# Minibinder mutants against a Nitrospira Lon proteolytic domain

The target is a Lon proteolytic domain-containing protein from Nitrospira.

Target sequence: MTKAFRYAMERTPMIHHRGTVSVRGVAYMPSSADGPSAGAAMAVGFIAVFKGDTIRRGVALTGTIEPGGRIGPVGGIPDKIRAAAREGYRTVLVPQGQLQNANWNLTPLAMELNMTVTEVATIDAAYELMTGQRP

Starting binder sequence: MKKDGFILFIEVDPNTDFKDEEDFIDVEDLPDDMAKEIKEELEKFKKLKKKKSKEFNKKYKFKKKKN

This is the structural model for those sequences.
Amino acid sequence: MTKAFRYAMERTPMIHHRGTVSVRGVAYMPSSADGPSAGAAMAVGFIAVFKGDTIRRGVALTGTIEPGGRIGPVGGIPDKIRAAAREGYRTVLVPQGQLQNANWNLTPLAMELNMTVTEVATIDAAYELMTGQRP
Amino acid sequence: MKKDGFILFIEVDPNTDFKDEEDFIDVEDLPDDMAKEIKEELEKFKKLKKKKSKEFNKKYKFKKKKN
């Protein structure tokens, strides 16, 4: 979380003076304290409220926040997609390279759930998809 | 990876005024320590936004008076 907040502050020298952030987690298994897979989503959220951009319900993001604004890989993506579908989301953004790998292929699951699953490599790309605005 | 047993959903409404103490910070279904960390960061942001909003309204009070 501190990395996400720091990244957003460094990217947004002028802070928008209104707005709220709603953060809701859905646990699909027991987990311990640290949630680095939330880092990219939190960074986008902080930047959006700093810039005065809207994030509407419907697009979720999972991924770590890495140096240079890159989004790093996470685990449990099939279960994350199922959780997003149960919550009424239609789009999930996943780290580059994780739509299909040795452990899963998300395309059949996305079709079954009527979901769009899209790869993103950077916070900037995710921000544009989630807000419709350039960061 | 056991550390990734959840997914976050984030919504941002950038146009909410006058909710300083009740700025919507709603953290559900997270491990307690993660929920605490997120709330702490959001409280820092809430305080920073409140301070900046007052400075902005002072500068723009003349301009907004016409609307």

All structures and binding outcomes below are computational predictions, and none has been measured.

Mutant 1. If binder Asp13 is changed to Ser, predicted binding to the target is likely to be poorer than for the starting design. The change removes a negative charge from the binder's first strand. Neither version can be placed on the target with confidence, so no contact explains the drop. The starting design remains the running best.

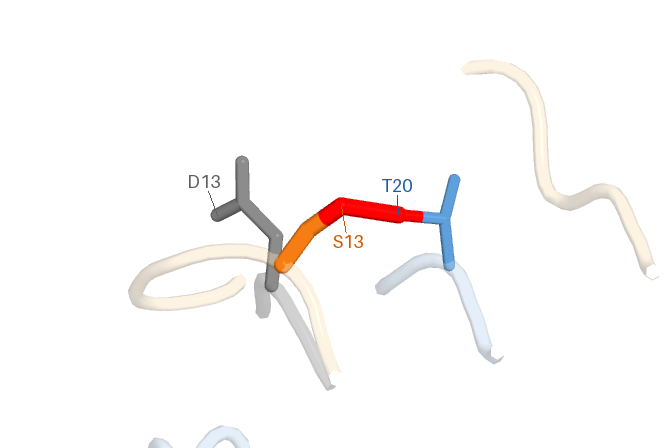
Asp13 to Ser near target Thr20, with the old side chain in gray, the new one in orange and target residues in blue. Here and below, any dashes link polar atoms that lie close in one sampled model; the text counts only contacts that most of the models share.

Mutant 2. Following the binder changes Phe9 to Asn, Asp17 to Asn and Glu37 to Ile, the target is predicted to be bound worse than by the running best. The first strand loses an aromatic ring, while a loop and the helix each lose a negative charge. The binder's placement stays uncertain, and no single change can be blamed. All are dropped.

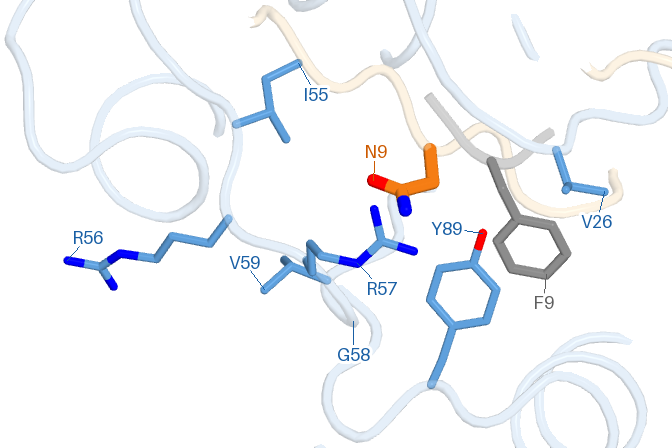
Phe9 to Asn, with target Val26, Ile55, Arg56, Arg57 and Tyr89 among the residues drawn.

Mutant 3. In this model, Phe9 to Tyr appears to leave the binder worse at binding the target. This first-strand position keeps its ring and gains only a hydroxyl. Without a dependable structure of either complex, the reason is unknown. Phe9 stays.

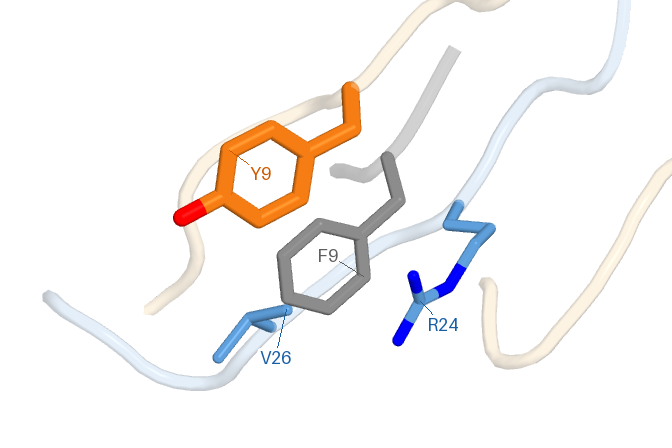
Phe9 to Tyr near target Arg24 and Val26, with the old binder laid onto the new pose.

Mutant 4. Comparing binder Asp4 to Glu with the running best, the predicted binding advantage goes to the running best. The change keeps the negative charge in the N-terminal loop but moves it one carbon farther out. Neither version has reliable contacts to account for the difference. Asp4 stays.

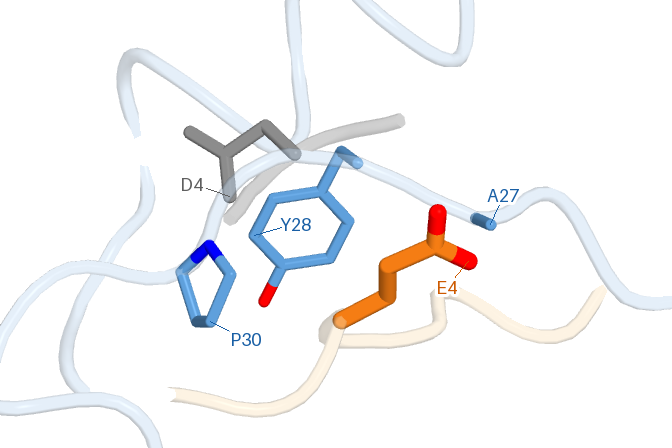
Asp4 to Glu near target Ala27, Tyr28 and Pro30, with the old binder laid onto the new pose.

Mutant 5. If binder Glu28 is changed to Tyr, predicted binding is likely to be comparable to that of the running best. An aromatic ring replaces an acid on the helix, but where the binder sits on the target remains unresolved. The change is not carried forward.

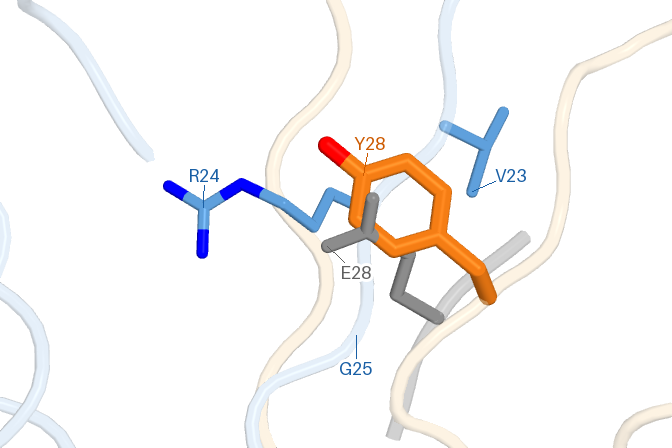
Glu28 to Tyr, with target Val23, Arg24 and Gly25.

Mutant 6. Following binder Lys59 to Thr, the target is predicted to be bound better than by the running best. The complex now has a credible arrangement, in which Thr59, on the binder's second strand, hydrogen bonds to Ser22 on a target strand. Threonine is branched at its beta carbon and favors strands, and its short hydroxyl side chain suits a neighboring serine. Either property may help settle the pairing between the proteins. This mutant becomes the running best.

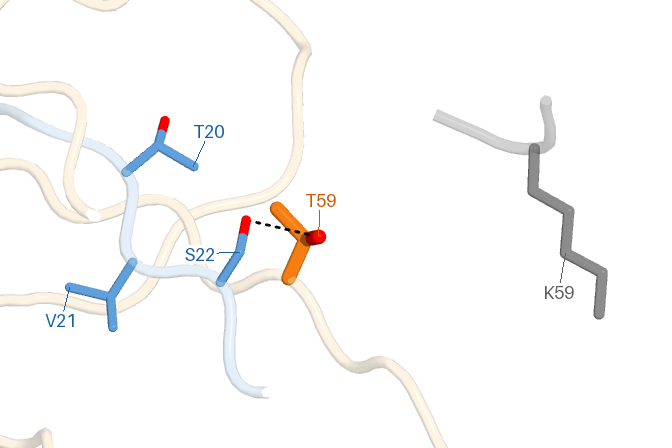
Lys59 to Thr beside target Thr20, Val21 and Ser22, with the old binder laid onto the new pose.

Mutant 7. In this model, Ala35 to Asn appears to leave the binder much worse at binding the target. Ala35 lies in the binder's helix and rests against target Met1, whereas the mutant can no longer be positioned reliably. Asparagine is more polar and less favorable in helices, which could spoil this small hydrophobic contact. Ala35 stays.

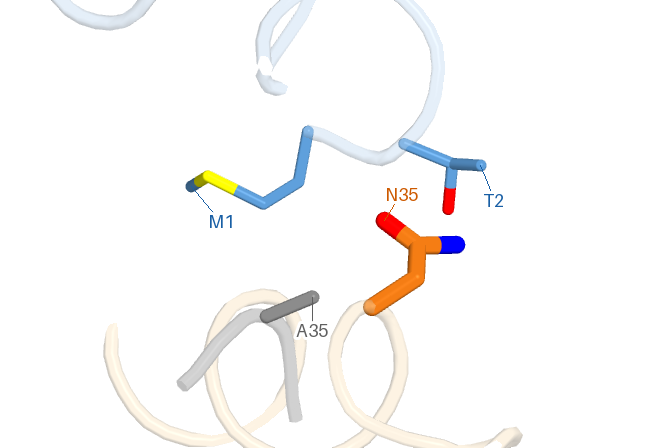
Ala35 to Asn near target Met1 and Thr2, with the mutant laid onto the earlier design's pose.

Mutant 8. Comparing binder Phe62 to Tyr with the running best, a large predicted binding advantage goes to the running best. Phe62, on the second strand, forms a backbone hydrogen bond with target Gly19 and leans on Val21. With tyrosine, the whole arrangement becomes uncertain. The old contacts do not explain why a hydroxyl should cost so much, and the running best may simply be fragile. The change is dropped.

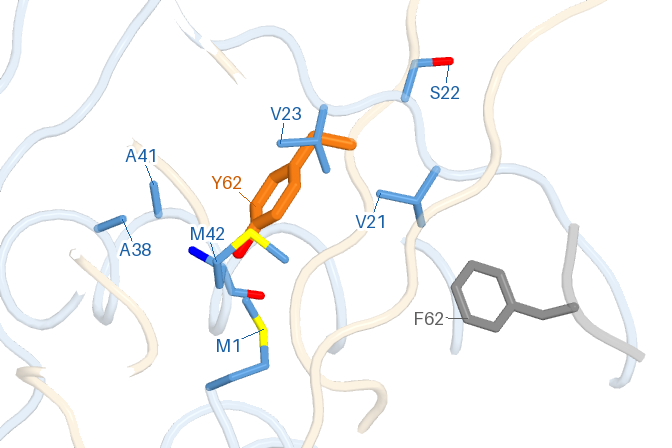
Phe62 to Tyr, with target Val21, Ser22, Val23 and Met42 among the residues drawn and the mutant laid onto the earlier design's pose.

Mutant 9. If binder Lys3 is changed to Leu, Leu8 to Phe and Phe56 to Met, predicted binding is likely to be far poorer. In the running best, Lys3 only grazes the target around Met29 and Gly76, Leu8 fits against Val23, Ala38 and Met42, and Phe56 covers Gly25 and hydrogen bonds to its backbone. The mutant has no trustworthy placement. Crowding at position 8 or loss of the flat ring at 56 could be responsible, but the effects cannot be separated. None is kept.

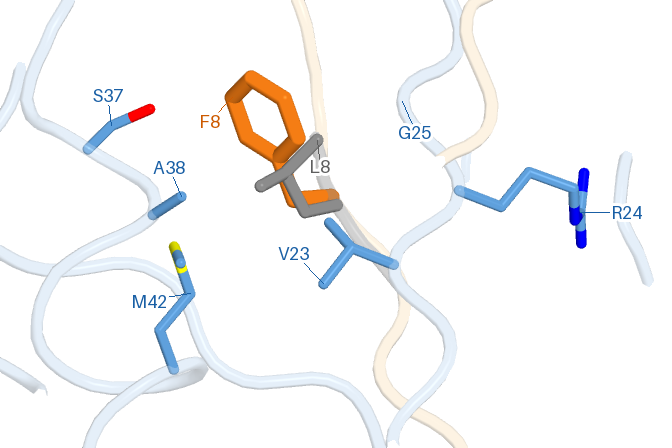
Leu8 to Phe, with target Val23, Ala38 and Met42 among the residues drawn.

Mutant 10. Following binder Asp4 to Gln, the target is predicted to be bound far worse than by the running best. Asp4 forms a salt bridge with target Lys80, which neutral glutamine cannot reproduce, and the mutant lacks a well-defined position on the target. Since glutamate also fared worse in mutant 4, aspartate's short reach may matter as well as its charge. Asp4 stays.

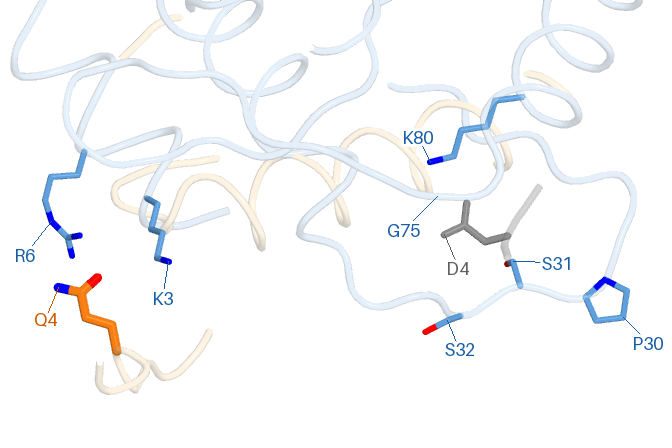
Asp4 to Gln, with target Pro30, Ser31, Gly75 and Lys80 among the residues drawn and the mutant laid onto the earlier design's pose.

Mutant 11. In this model, Phe56 to Trp appears to leave the binder worse at binding the target. Glycine has no side chain, so target Gly25 leaves room for the ring of Phe56 to lie close over the strand. The larger indole may fit that space less well, although the mutant's placement is too uncertain to show it. Phe56 stays.

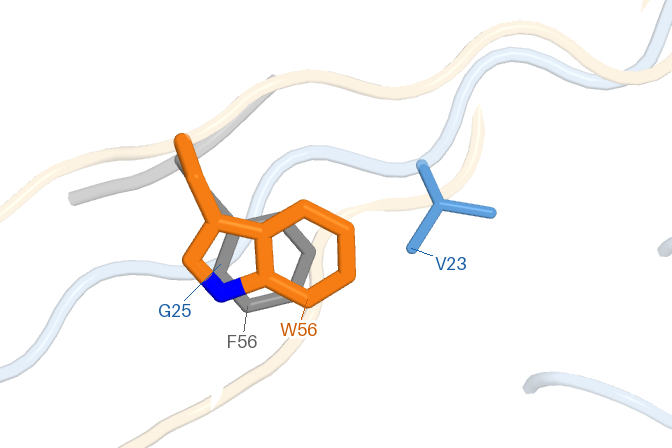
Phe56 to Trp near target Val23 and Gly25.

Mutant 12. Comparing binder Pro31 to Tyr with the running best, a large predicted binding advantage goes to the mutant. From the binder's helix, Pro31 reaches only target Phe5. Tyr31 lies against Met1, Thr2, Phe5 and Phe46, and hydrogen bonds to both the side chain and backbone of Thr2. A large ring with a polar tip seems well matched to this mostly hydrophobic patch.

Elsewhere, binder Asp4 gains hydrogen bonds with target Ser37 and Lys80, and binder Met1 meets target Pro73. Binder Val12, Glu55 and Phe62 lose contact with target Gly45, Val26 and Val21, respectively. This mutant, carrying Thr59 and Tyr31, becomes the running best.

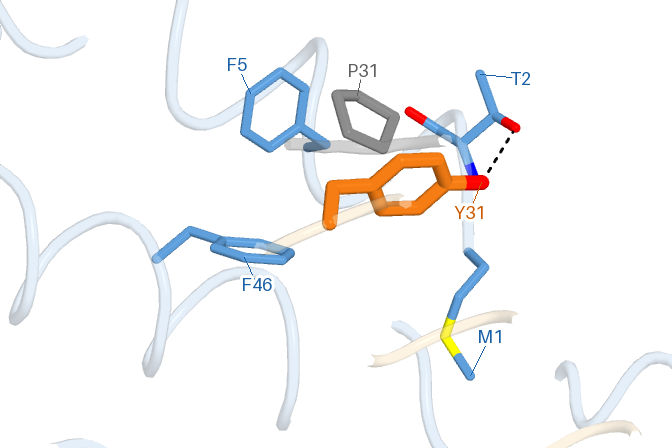
Pro31 to Tyr, with target Met1, Thr2, Phe5 and Phe46.

Mutant 13. If binder Phe6 is changed to Leu, Tyr31 to Pro and Phe45 to Ala, predicted binding is likely to be far poorer. On the first strand, Leu6 still touches target Ala27 and adds a backbone hydrogen bond to Ser37, but loses Ala38. Pro31 keeps Phe5 and Phe46 and reaches Phe50, but gives up Met1 and the hydrogen bonds to Thr2. On the helix, Phe45 covered target Ala27 through Pro30, whereas Ala45 only brushes Ala27 and Met29.

Binder Asp20 also loses its salt bridge to target Arg18, while Glu11 gains one to target Arg57. Mutant 12 suggests that removing Tyr31 accounts for part of the drop, but the shares of the other changes are unknown. None is kept.

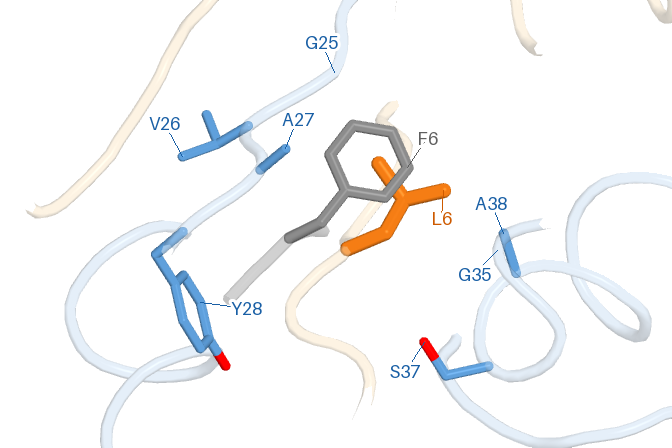
Phe6 to Leu, with target Ala27, Gly35, Ser37 and Ala38 among the residues drawn.

Mutant 14. Following the binder changes Ile10 to Leu, Met34 to Leu and Lys64 to Met, the target is predicted to be bound far worse than by the running best. First-strand position 10 shifts from target Val21 and Gly45 to Val23, Ala41 and Met42. On the helix, Leu34 keeps Val23 and Met42 but misses Val21 and Phe46, which the longer methionine reached. In the C-terminal loop, Met64 adds contacts with target Met14, Ile15 and Phe50 but loses the lysine's hydrogen bond to the Met14 backbone.

Binder Val12 also parts from target Val21, and Pro14 from target His16. Looser packing around Val21 is a plausible cause, though no change is tested alone. All are dropped.

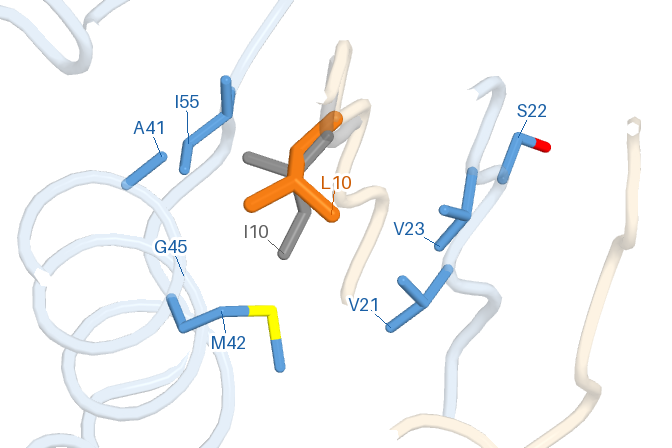
Ile10 to Leu, with target Val21, Val23, Ala41, Met42 and Gly45 among the residues drawn.

Mutant 15. In this model, Phe62 to Tyr appears to leave the binder no better or worse at binding the target. Both rings lie against target Arg18, Gly19, Thr20 and Val49, and both residues keep the backbone hydrogen bond with Gly19. Tyrosine also reaches Val21, but its hydroxyl finds no partner on the target. The same change was very costly in mutant 8, so the interface with Tyr31 seems more tolerant. The running best is unchanged.

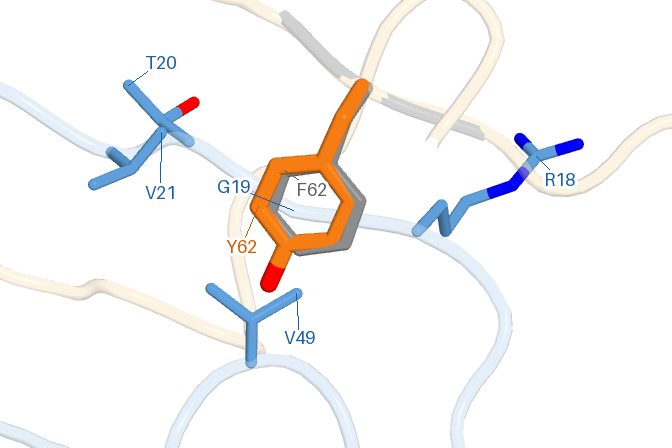
Phe62 to Tyr, with target Arg18, Gly19, Thr20, Val21 and Val49.

Mutant 16. Comparing binder Lys3 to Asp, Ser53 to Glu and Phe62 to Tyr together with the running best, the predicted binding advantage goes to the mutant. Lys3 touched target Met29 and Gly76. Asp3 keeps these contacts and adds Gly75, hydrogen bonds with Tyr28 and Ser31, and a salt bridge with Lys80, though it sits near the like-charged Asp79. Glu53, in the loop before the second strand, keeps the serine's contact with target Tyr28, reaches Val26 and forms a salt bridge with Arg86. Tyr62 sits as it did in mutant 15.

Because Tyr62 alone made no difference, the gain probably comes from one or both new acids pairing with basic target residues. All three changes are kept.

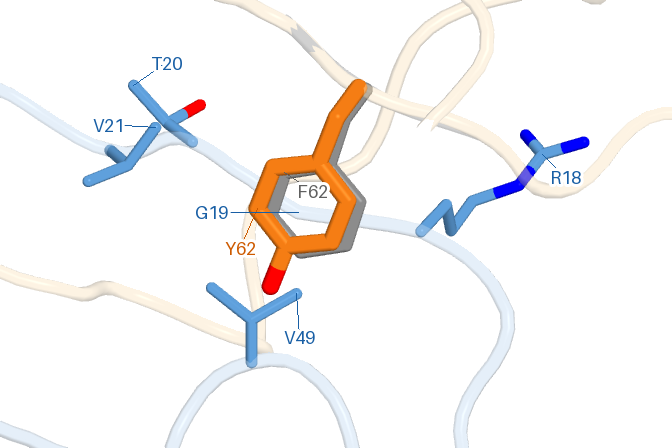
Phe62 to Tyr in the combined mutant, with target Arg18, Gly19, Thr20, Val21 and Val49.

Mutant 16 is the best design overall. It differs from the start by Lys3 to Asp, Pro31 to Tyr, Ser53 to Glu, Lys59 to Thr and Phe62 to Tyr. It has a confidently modelled interface and is predicted to bind far better than the starting design.

Final binder sequence: MKDDGFILFIEVDPNTDFKDEEDFIDVEDLYDDMAKEIKEELEKFKKLKKKKEKEFNKTYKYKKKKN

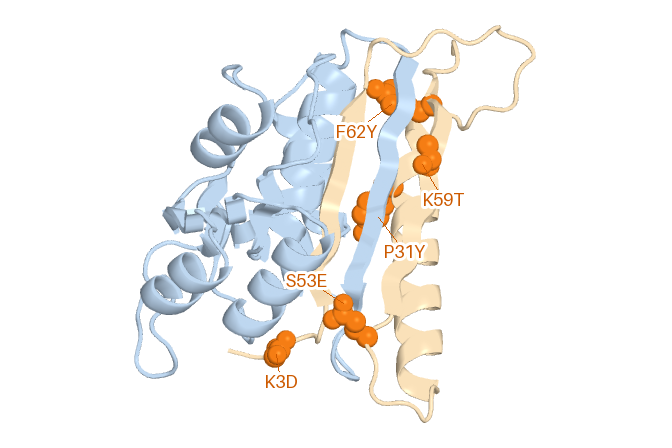
The whole final complex, with the target in pale blue, the binder in pale orange and side chains that differ from the start as orange spheres.

The predictions favor a binder whose strands pair with both sides of the target stretch from Gly19 to Ala27. Along it, they favor threonine at binder position 59 beside target Ser22, and phenylalanine at 56 over target Gly25. Binder Leu8, Ile10 and Met34 cover the hydrophobic surface around target Val21 and Met42, while Phe6 and Phe45 lie against target Ala27, though these residues were changed only in combinations. The clearest single gain comes from tyrosine at 31, which offers a ring to target Phe5 and Phe46 and hydrogen bonding to Thr2. Position 62 accepts phenylalanine or tyrosine once Tyr31 is present.

In the binder's loops, the predictions favor acids: aspartate at 4 near target Lys80, and probably aspartate at 3 or glutamate at 53, or both, facing target Lys80 and Arg86 respectively. They argue against lengthening or neutralizing Asp4, replacing Ala35 with asparagine, enlarging Phe56 to tryptophan, and stripping several aromatic side chains from the interface at once. Even conservative hydrophobic swaps near target Val21 call for caution.